# Minibinder variants against a clostridial four-helix bundle protein

The target was a four-helix bundle protein from Clostridia.

Target sequence: MADSPLIIKSKEFALQIIKVCNYVKQTKKESVLTNQLIRSGTSVGANIREAFYGHGKADFIAKLQIALKECSESEYWIELLIESGYYKDKTLLNKSTEVKRILISSINTAKENK

Starting binder sequence: MSAYERELERFREAVRRILKDAADKISTLLDVLEALKESGKVTEEEFRRMASLVLKRIVEIIELAADQIQTQVDIFLDRVRKLAQ

Predicted starting complex, target first:
């Protein structure tokens, strides 16, 4: 469980979100986008962990779909931070895309393995 | 209550929850855009670019909700099939 790419990458993503959001809050006094991003971004990892602690394929898929929704929302908040000029580095956006791709792949694989 | 009726109620509640969550997320998205416009910290051009992304994200929220509902349909049909055996 602790060695799952989803768990590892989602934790790295959440920690980087907190770091970036704290920096933006401190230096730019921005809290509308950063508050939303912290909530959605940390929710990604929480739902992934719930998926691995659950029972059965259906529960796993359902929880990963929730994580995918939160990851897509996080991606949007990051895009808005970039478009608004509050954050200029694409590293966090690339992290969200990586997690999103792993989530999509994991869901598809689970659906194929009856 | 029959086993079938219990499964139907479980399905109904799951769909209701998925749709409510999608509506809440769309509402939050629009509330954030309004807050950014009222802040005065975003230029008109920046706001227009952010607003144009709103439609794309609303469509994505709806598409993801549809995927969740399809998963619930698959679960319901599988459980009903097992009851018939």
């Amino acid at each position: 469980m602790a060695d799952s790419p989803l768990i590892i990458k989602s934790k790295e993503f959440a920690l980087q979100i907190i770091k970036v959001c704290n920096y933006v809050k401190q230096t730019k006094k921005e809290s509308v986008l950063t508050n939303q991003l912290i909530r959605s971004g940390t929710s990604v990892g929480a739902n992934i962990r719930e998926a691995f602690y659950g029972h059965g394929k259906a529960d796993f898929i359902a929880k990963l779909q929730i994580a995918l929704k939160e990851c897509s929302e996080s991606e949007y908040w990051i895009e808005l931070l970039i478009e608004s000029g509050y954050y200029k580095d694409k590293t966090l956006l690339n992290k969200s895309t990586e997690v999103k791709r792993i989530l999509i792949s994991s869901i598809n694989t689970a659906k194929e393995n009856k | 209550m029959s086993a079938y009726e219990r499964e139907l109620e479980r399905f109904r509640e799951a769909v209701r929850r998925i749709l409510k969550d999608a509506a809440d997320k769309i509402s939050t998205l629009l509330d954030v855009l309004e807050a950014l416009k009222e802040s005065g910290k975003v230029t008109e051009e920046e706001f227009r670019r952010m607003a144009s992304l709103v439609l794309k994200r609303i469509v994505e929220i709806i598409e993801l909700a549809a995927d969740q509902i399809q998963t619930q349909v698959d679960i319901f049909l599988d459980r009903v099939r097992k009851l018939a055996q």

All structures and binding effects described here were predicted by computation, and none was measured.

## Leu36 to Trp

Predicted binding after Leu36 to Trp fell far below that of the parent, the starting design. Leucine had rested against target Val32 and Leu33. Tryptophan lay against target Ser84 and Tyr86 instead, and binder Glu46 lost its contact with Ser84. The ring was probably too large for the leucine's site.

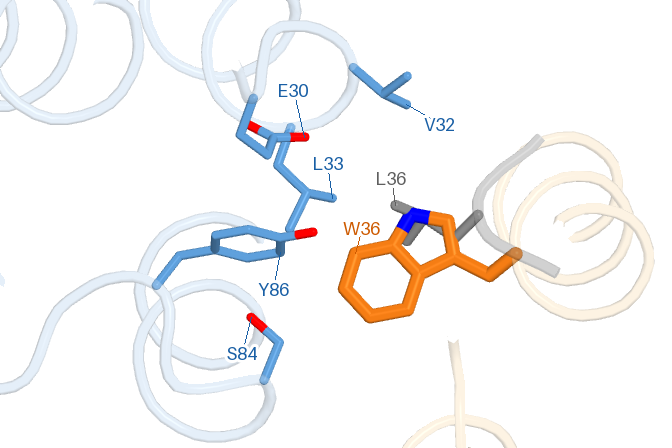
Binder Leu36 (gray) to Trp (orange), with target Val32, Leu33, Ser84 and Tyr86 in blue. Each close-up shows one of several predicted models, with close polar atoms joined by dashes; only those that persist from model to model count as bonds in the text.

## Arg57 to Val

Arg57 to Val gave a binder predicted to be on par with the parent. Valine kept the arginine's contact with target Tyr76, suggesting that a positive charge was dispensable here. The mutation was not retained.

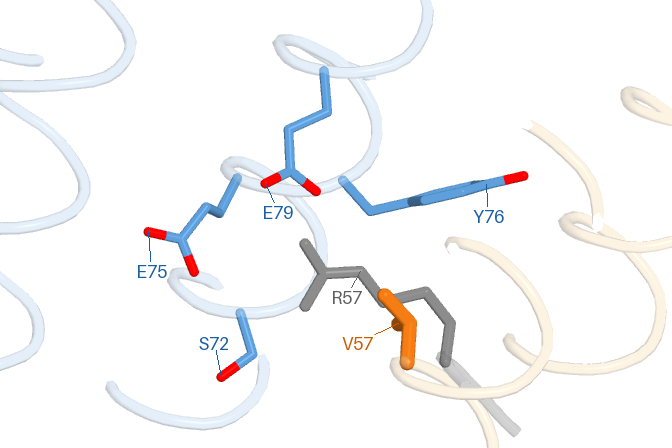
Arg57 to Val, with target Ser72, Glu75, Tyr76 and Glu79.

## Met50 to Trp

Relative to the parent, Met50 to Trp weakened the modelled interaction. Tryptophan kept the contacts with target Leu80 and Ser84 and added Glu83. However, binder Glu46 came away from Ser84 and binder Arg49 lost its hydrogen bond to the Glu83 backbone, so the extra bulk may have disturbed its neighbours.

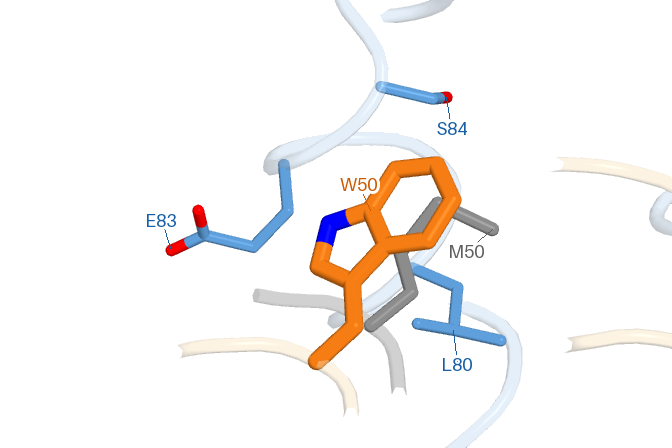
Met50 to Trp, with target Leu80, Glu83 and Ser84.

## Arg49 to Lys

Per the model, binding after Arg49 to Lys stayed about level with the parent, which was kept. Arginine had lain against target Glu83, forming a salt bridge and a hydrogen bond to its backbone. Lysine hardly reached that residue, so those interactions apparently contributed little.

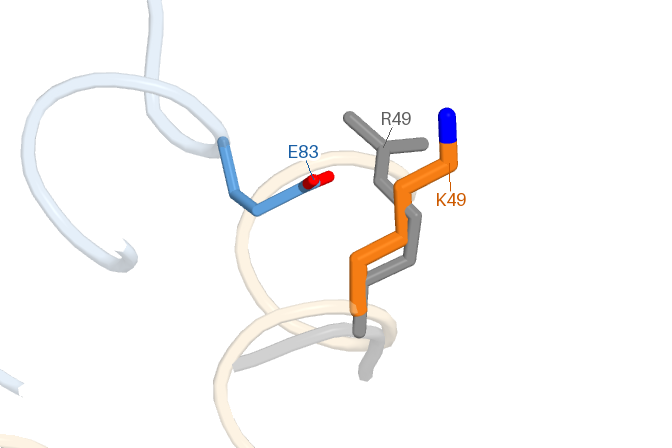
Arg49 to Lys, with target Glu83.

## Ile18 to Tyr

Ile18 to Tyr was predicted to make a poorer binder than the parent. Both side chains only grazed target Lys69. Farther away, binder Val32 lost contact with target Gln36, and binder Arg49 lost its hydrogen bond to target Glu83. Nothing local explained the decline.

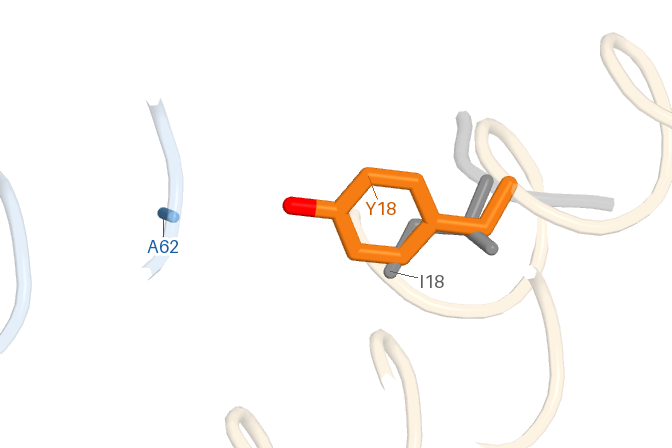
Ile18 to Tyr, with target Ala62.

## Val32 to Trp

Compared with the parent, binder Val32 to Trp made the computed interaction weaker. Valine had sat against the target's Val32, Gln36 and Trp77, whereas tryptophan met Leu33 and Leu80. Binder Lys25, Leu36 and Glu46 also lost packing, as though the large ring had changed how the binder was seated.

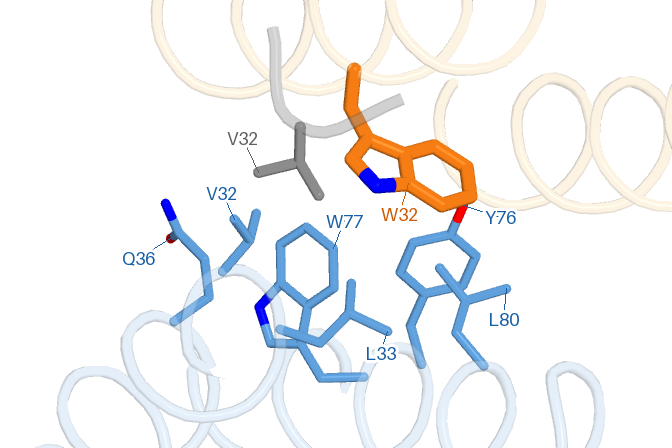
Binder Val32 to Trp, with target Val32, Leu33, Gln36, Trp77 and Leu80.

## Met50 to Gln

Modelled binding after Met50 to Gln dropped below the parent's. Glutamine still touched target Leu80 but lost Ser84, and binder Val32 and Leu36 gave up some packing as well. A polar amide was probably a poorer partner for the target's leucine than methionine's nonpolar chain.

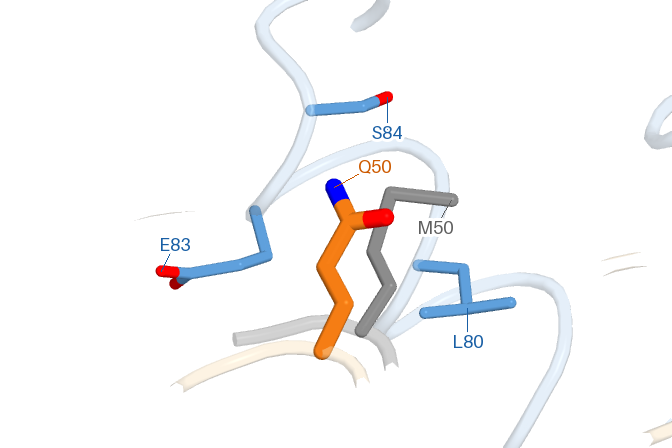
Met50 to Gln, with target Leu80, Glu83 and Ser84.

## Arg57 to Tyr

Arg57 to Tyr gave a better predicted binder, which became the parent. Tyrosine kept the contact with target Tyr76 and also lay against target Glu79, hydrogen bonding to it. An aromatic ring may have covered this surface better than arginine or valine.

Other contacts shifted too. Binder Thr28 and Met50 reached target Trp77 and Glu83, respectively, while binder Val32 and Glu46 lost some packing and Arg49 lost its hydrogen bond to the target backbone.

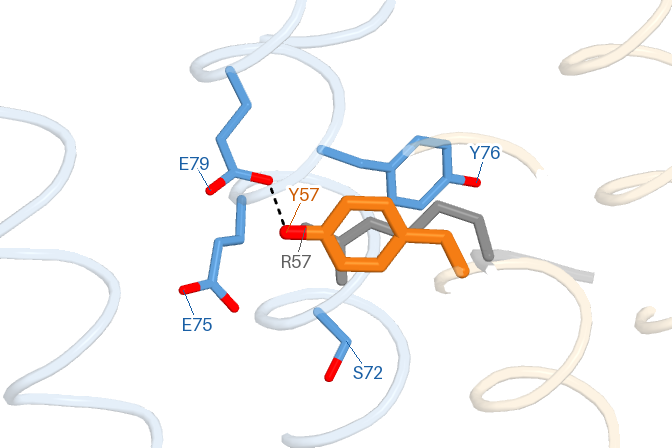
Arg57 to Tyr, with target Ser72, Glu75, Tyr76 and Glu79.

## Met50 to Glu

Relative to the new parent, Met50 to Glu made the predicted interaction far weaker. Glutamate kept target Leu80 but lost Glu83, and added packing by binder Leu53 and Tyr57 did not compensate. The likely cost was placing a negative charge against a leucine and near another acid.

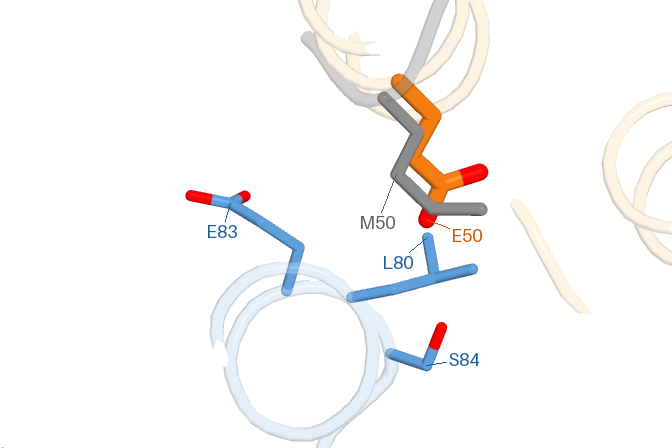
Met50 to Glu, with target Leu80, Glu83 and Ser84.

## Gln68 to Met

Computed binding after Gln68 to Met stayed near the parent's, and the mutation was set aside. Glutamine had touched target Lys69, and methionine extended this to Gln65 and Ile66. Binder Lys25, however, shifted its packing from target Lys69 to Glu73 and lost its salt bridge with Glu70, possibly cancelling any gain.

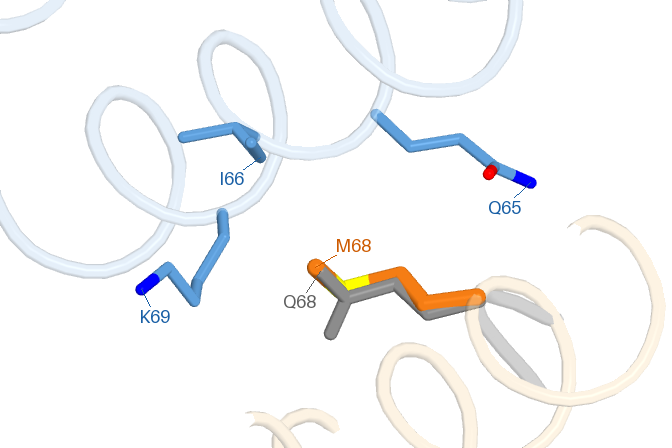
Gln68 to Met, with target Gln65, Ile66 and Lys69.

## Asp21 to Leu

The Asp21 to Leu variant was predicted to bind less well than the parent. Aspartate had formed a salt bridge with target Lys69, which leucine merely brushed. No other contacts changed, pointing to the missing charge pair as the cause.

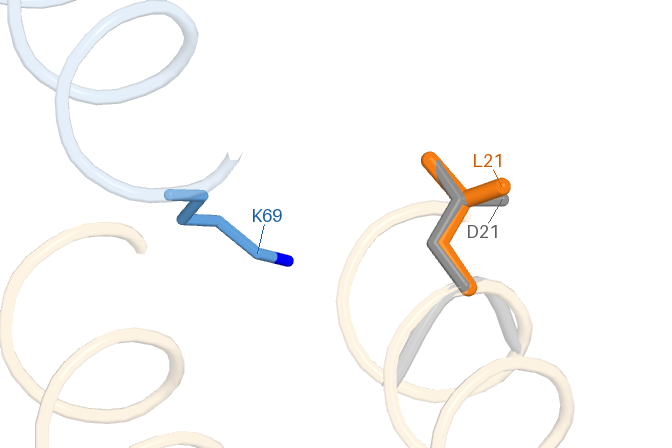
Asp21 to Leu, with target Lys69.

## Asp67 to His

Against the parent, Asp67 to His weakened the modelled interaction. Both residues hydrogen bonded to target Gln65 through their backbone, so the contacts left this result unexplained.

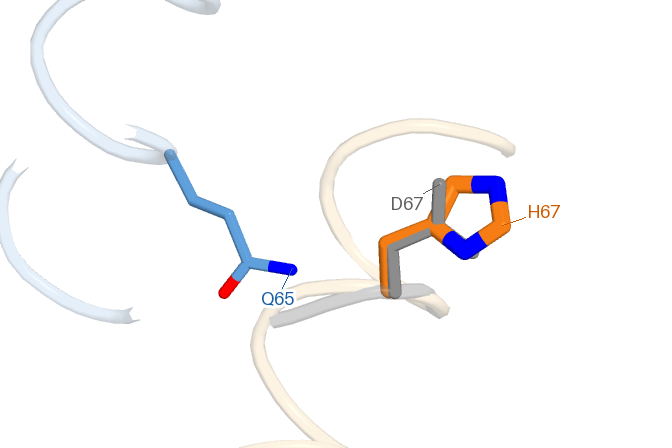
Asp67 to His, with target Gln65.

## Leu64 to Met

Per the model, Leu64 to Met lowered binding from the parent's level. Methionine kept target Lys69 but exchanged Leu68 for Ser72, while binder Tyr57 moved from target Glu79 toward Ser72 and Glu73. Branched leucine may have fitted the nonpolar surface of Leu68 better.

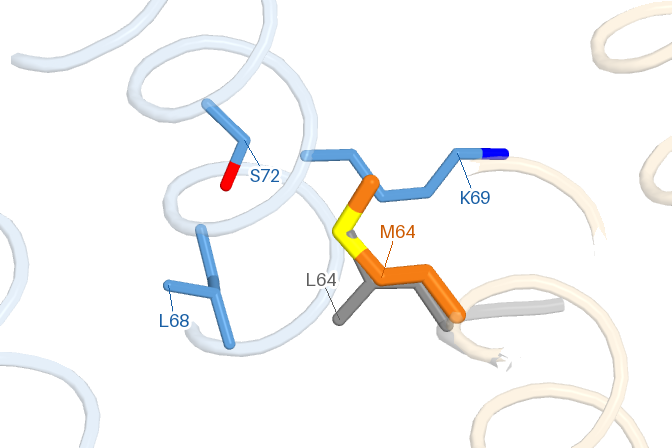
Leu64 to Met, with target Leu68, Lys69 and Ser72.

## Gln72 to Leu

Gln72 to Leu produced a far poorer predicted binder than the parent. Glutamine had only skimmed target Ala62, and leucine made no consistent contact with the target. Binder Thr71 shifted from target Ala62 to Gln65, but such small changes did not account for so large a loss.

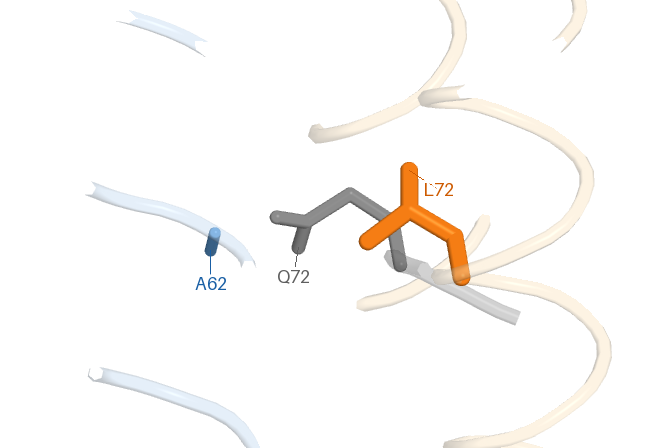
Gln72 to Leu, with target Ala62.

## Glu46 to Gln

Relative to the parent, Glu46 to Gln strengthened the computed interaction. Glutamate had made only marginal contact with target Glu83, whereas glutamine hydrogen bonded to the backbone of target Ser84. An amide can donate a hydrogen bond where a carboxylate cannot, and removing the charge may also have eased repulsion from Glu83. The mutation joined Tyr57 in the parent.

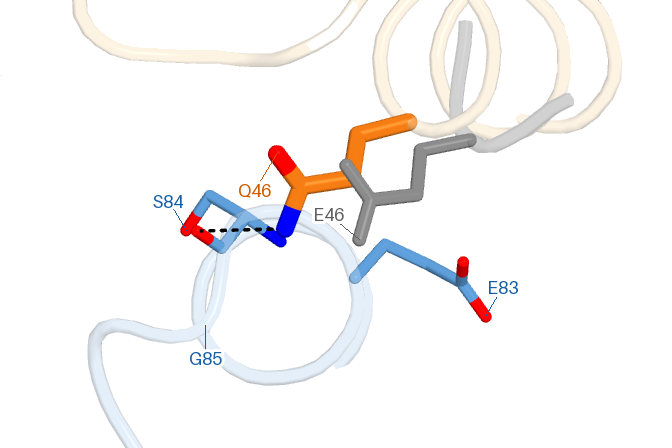
Glu46 to Gln, with target Glu83, Ser84 and Gly85.

## Leu29 to Ala

Predicted binding after Leu29 to Ala rose above the parent's. Leucine had lain against target Tyr76 and Trp77. Alanine kept only Tyr76, adding a hydrogen bond to it through its own backbone. Binder Val54 also reached Tyr76, and the backbone of binder Ile18 hydrogen bonded to target Lys69, so the smaller residue may have let the helices settle closer.

Binder Tyr57 lost its contacts with target Glu79, which suggested they were not essential. Ala29 was carried forward with Gln46 and Tyr57.

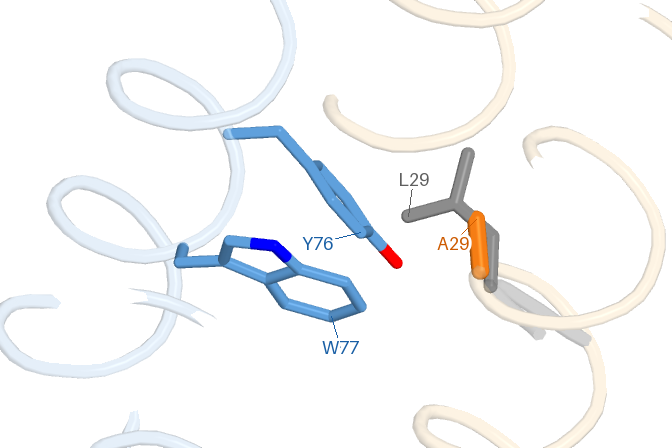
Leu29 to Ala, with target Tyr76 and Trp77.

## Asp21 to Tyr

Asp21 to Tyr was modelled as a much poorer binder than the updated parent. Tyrosine leaned on target Lys69 and hydrogen bonded to Glu70, but the salt bridge to Lys69 was gone. Binder Ile18 and Lys25 also lost their hold on Lys69, and Lys25 no longer paired with Glu70. Disruption of this charged network probably outweighed the new contacts.

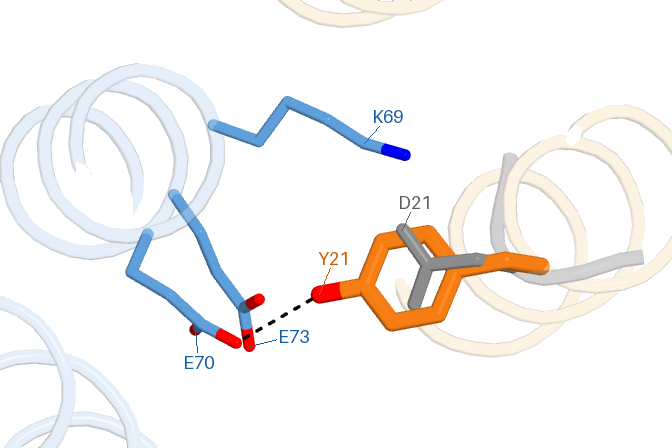
Asp21 to Tyr, with target Lys69, Glu70 and Glu73.

## Leu33 to Val

Compared with the parent, binder Leu33 to Val left the predicted interaction about as strong and was not kept. Leucine had scarcely met target Tyr76. Valine gained contact with target Leu80 while binder Leu36 lost the target's Leu33, apparently an even trade.

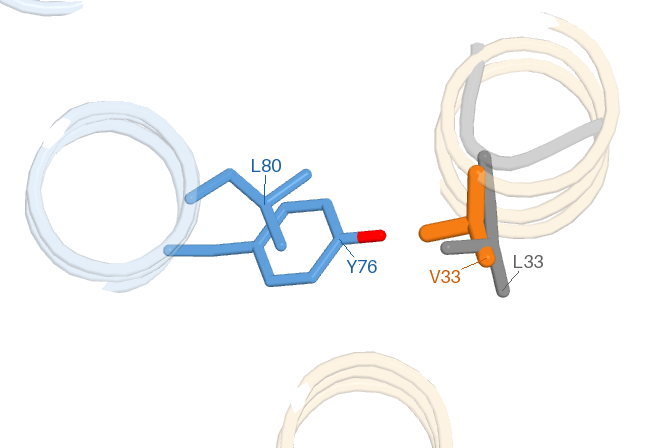
Binder Leu33 to Val, with target Tyr76 and Leu80.

## Ala22 to Glu

Per the model, binding after Ala22 to Glu hardly moved, and the parent was retained. Alanine had been at the fringe of target Lys69, and glutamate formed a salt bridge with it. Binder Ile18 lost its hydrogen bond to that lysine and Gln68 its packing, so the new partner may simply have displaced existing ones.

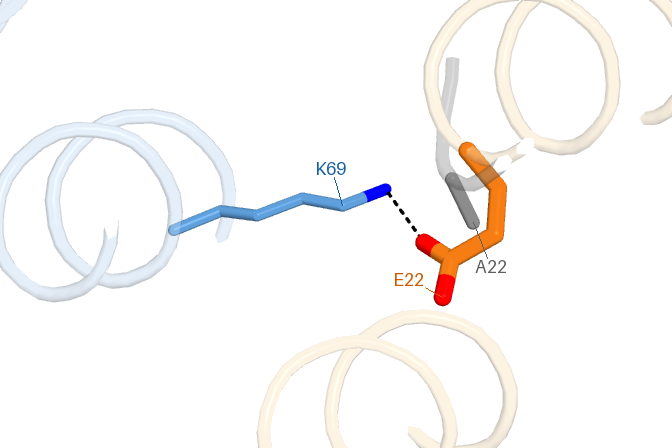
Ala22 to Glu, with target Lys69.

## The final design: Leu29 to Ala, Glu46 to Gln and Arg57 to Tyr

The best design combined these three mutations. It was predicted to bind far better than the starting design, and its interface was modelled with confidence.

Final binder sequence: MSAYERELERFREAVRRILKDAADKISTALDVLEALKESGKVTEEQFRRMASLVLKYIVEIIELAADQIQTQVDIFLDRVRKLAQ

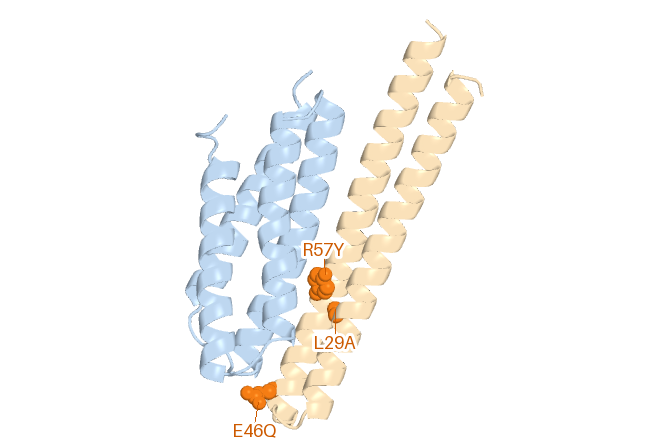
The final complex, with the target in pale blue, the binder in pale orange and the side chains of binder Ala29, Gln46 and Tyr57 as orange spheres.

## What the predictions favored

The predictions favored small to medium nonpolar side chains against the target's hydrophobic surface. Binder Ala29 met target Tyr76, binder Val32 and Leu36 covered target Val32, Leu33 and Trp77, binder Met50 met target Leu80, and binder Leu64 met target Leu68. Tryptophan at binder positions 32, 36 and 50 was disfavored, as were methionine at 64 and a polar or, especially, acidic residue at 50. A ring did help at binder position 57, where tyrosine lay against target Tyr76.

Among polar contacts, the models favored an acid at binder position 21 for target Lys69, alongside binder Lys25, which paired with target Glu70 and Glu73 but was never varied. At binder position 46 they preferred a neutral amide hydrogen bonded to the target backbone, at Ser84 initially and Glu83 in the final model. They also preferred binder Asp67 to histidine and Gln72 to leucine, for unclear reasons. New contacts at binder positions 22, 33 and 68 came with losses elsewhere and brought no predicted gain.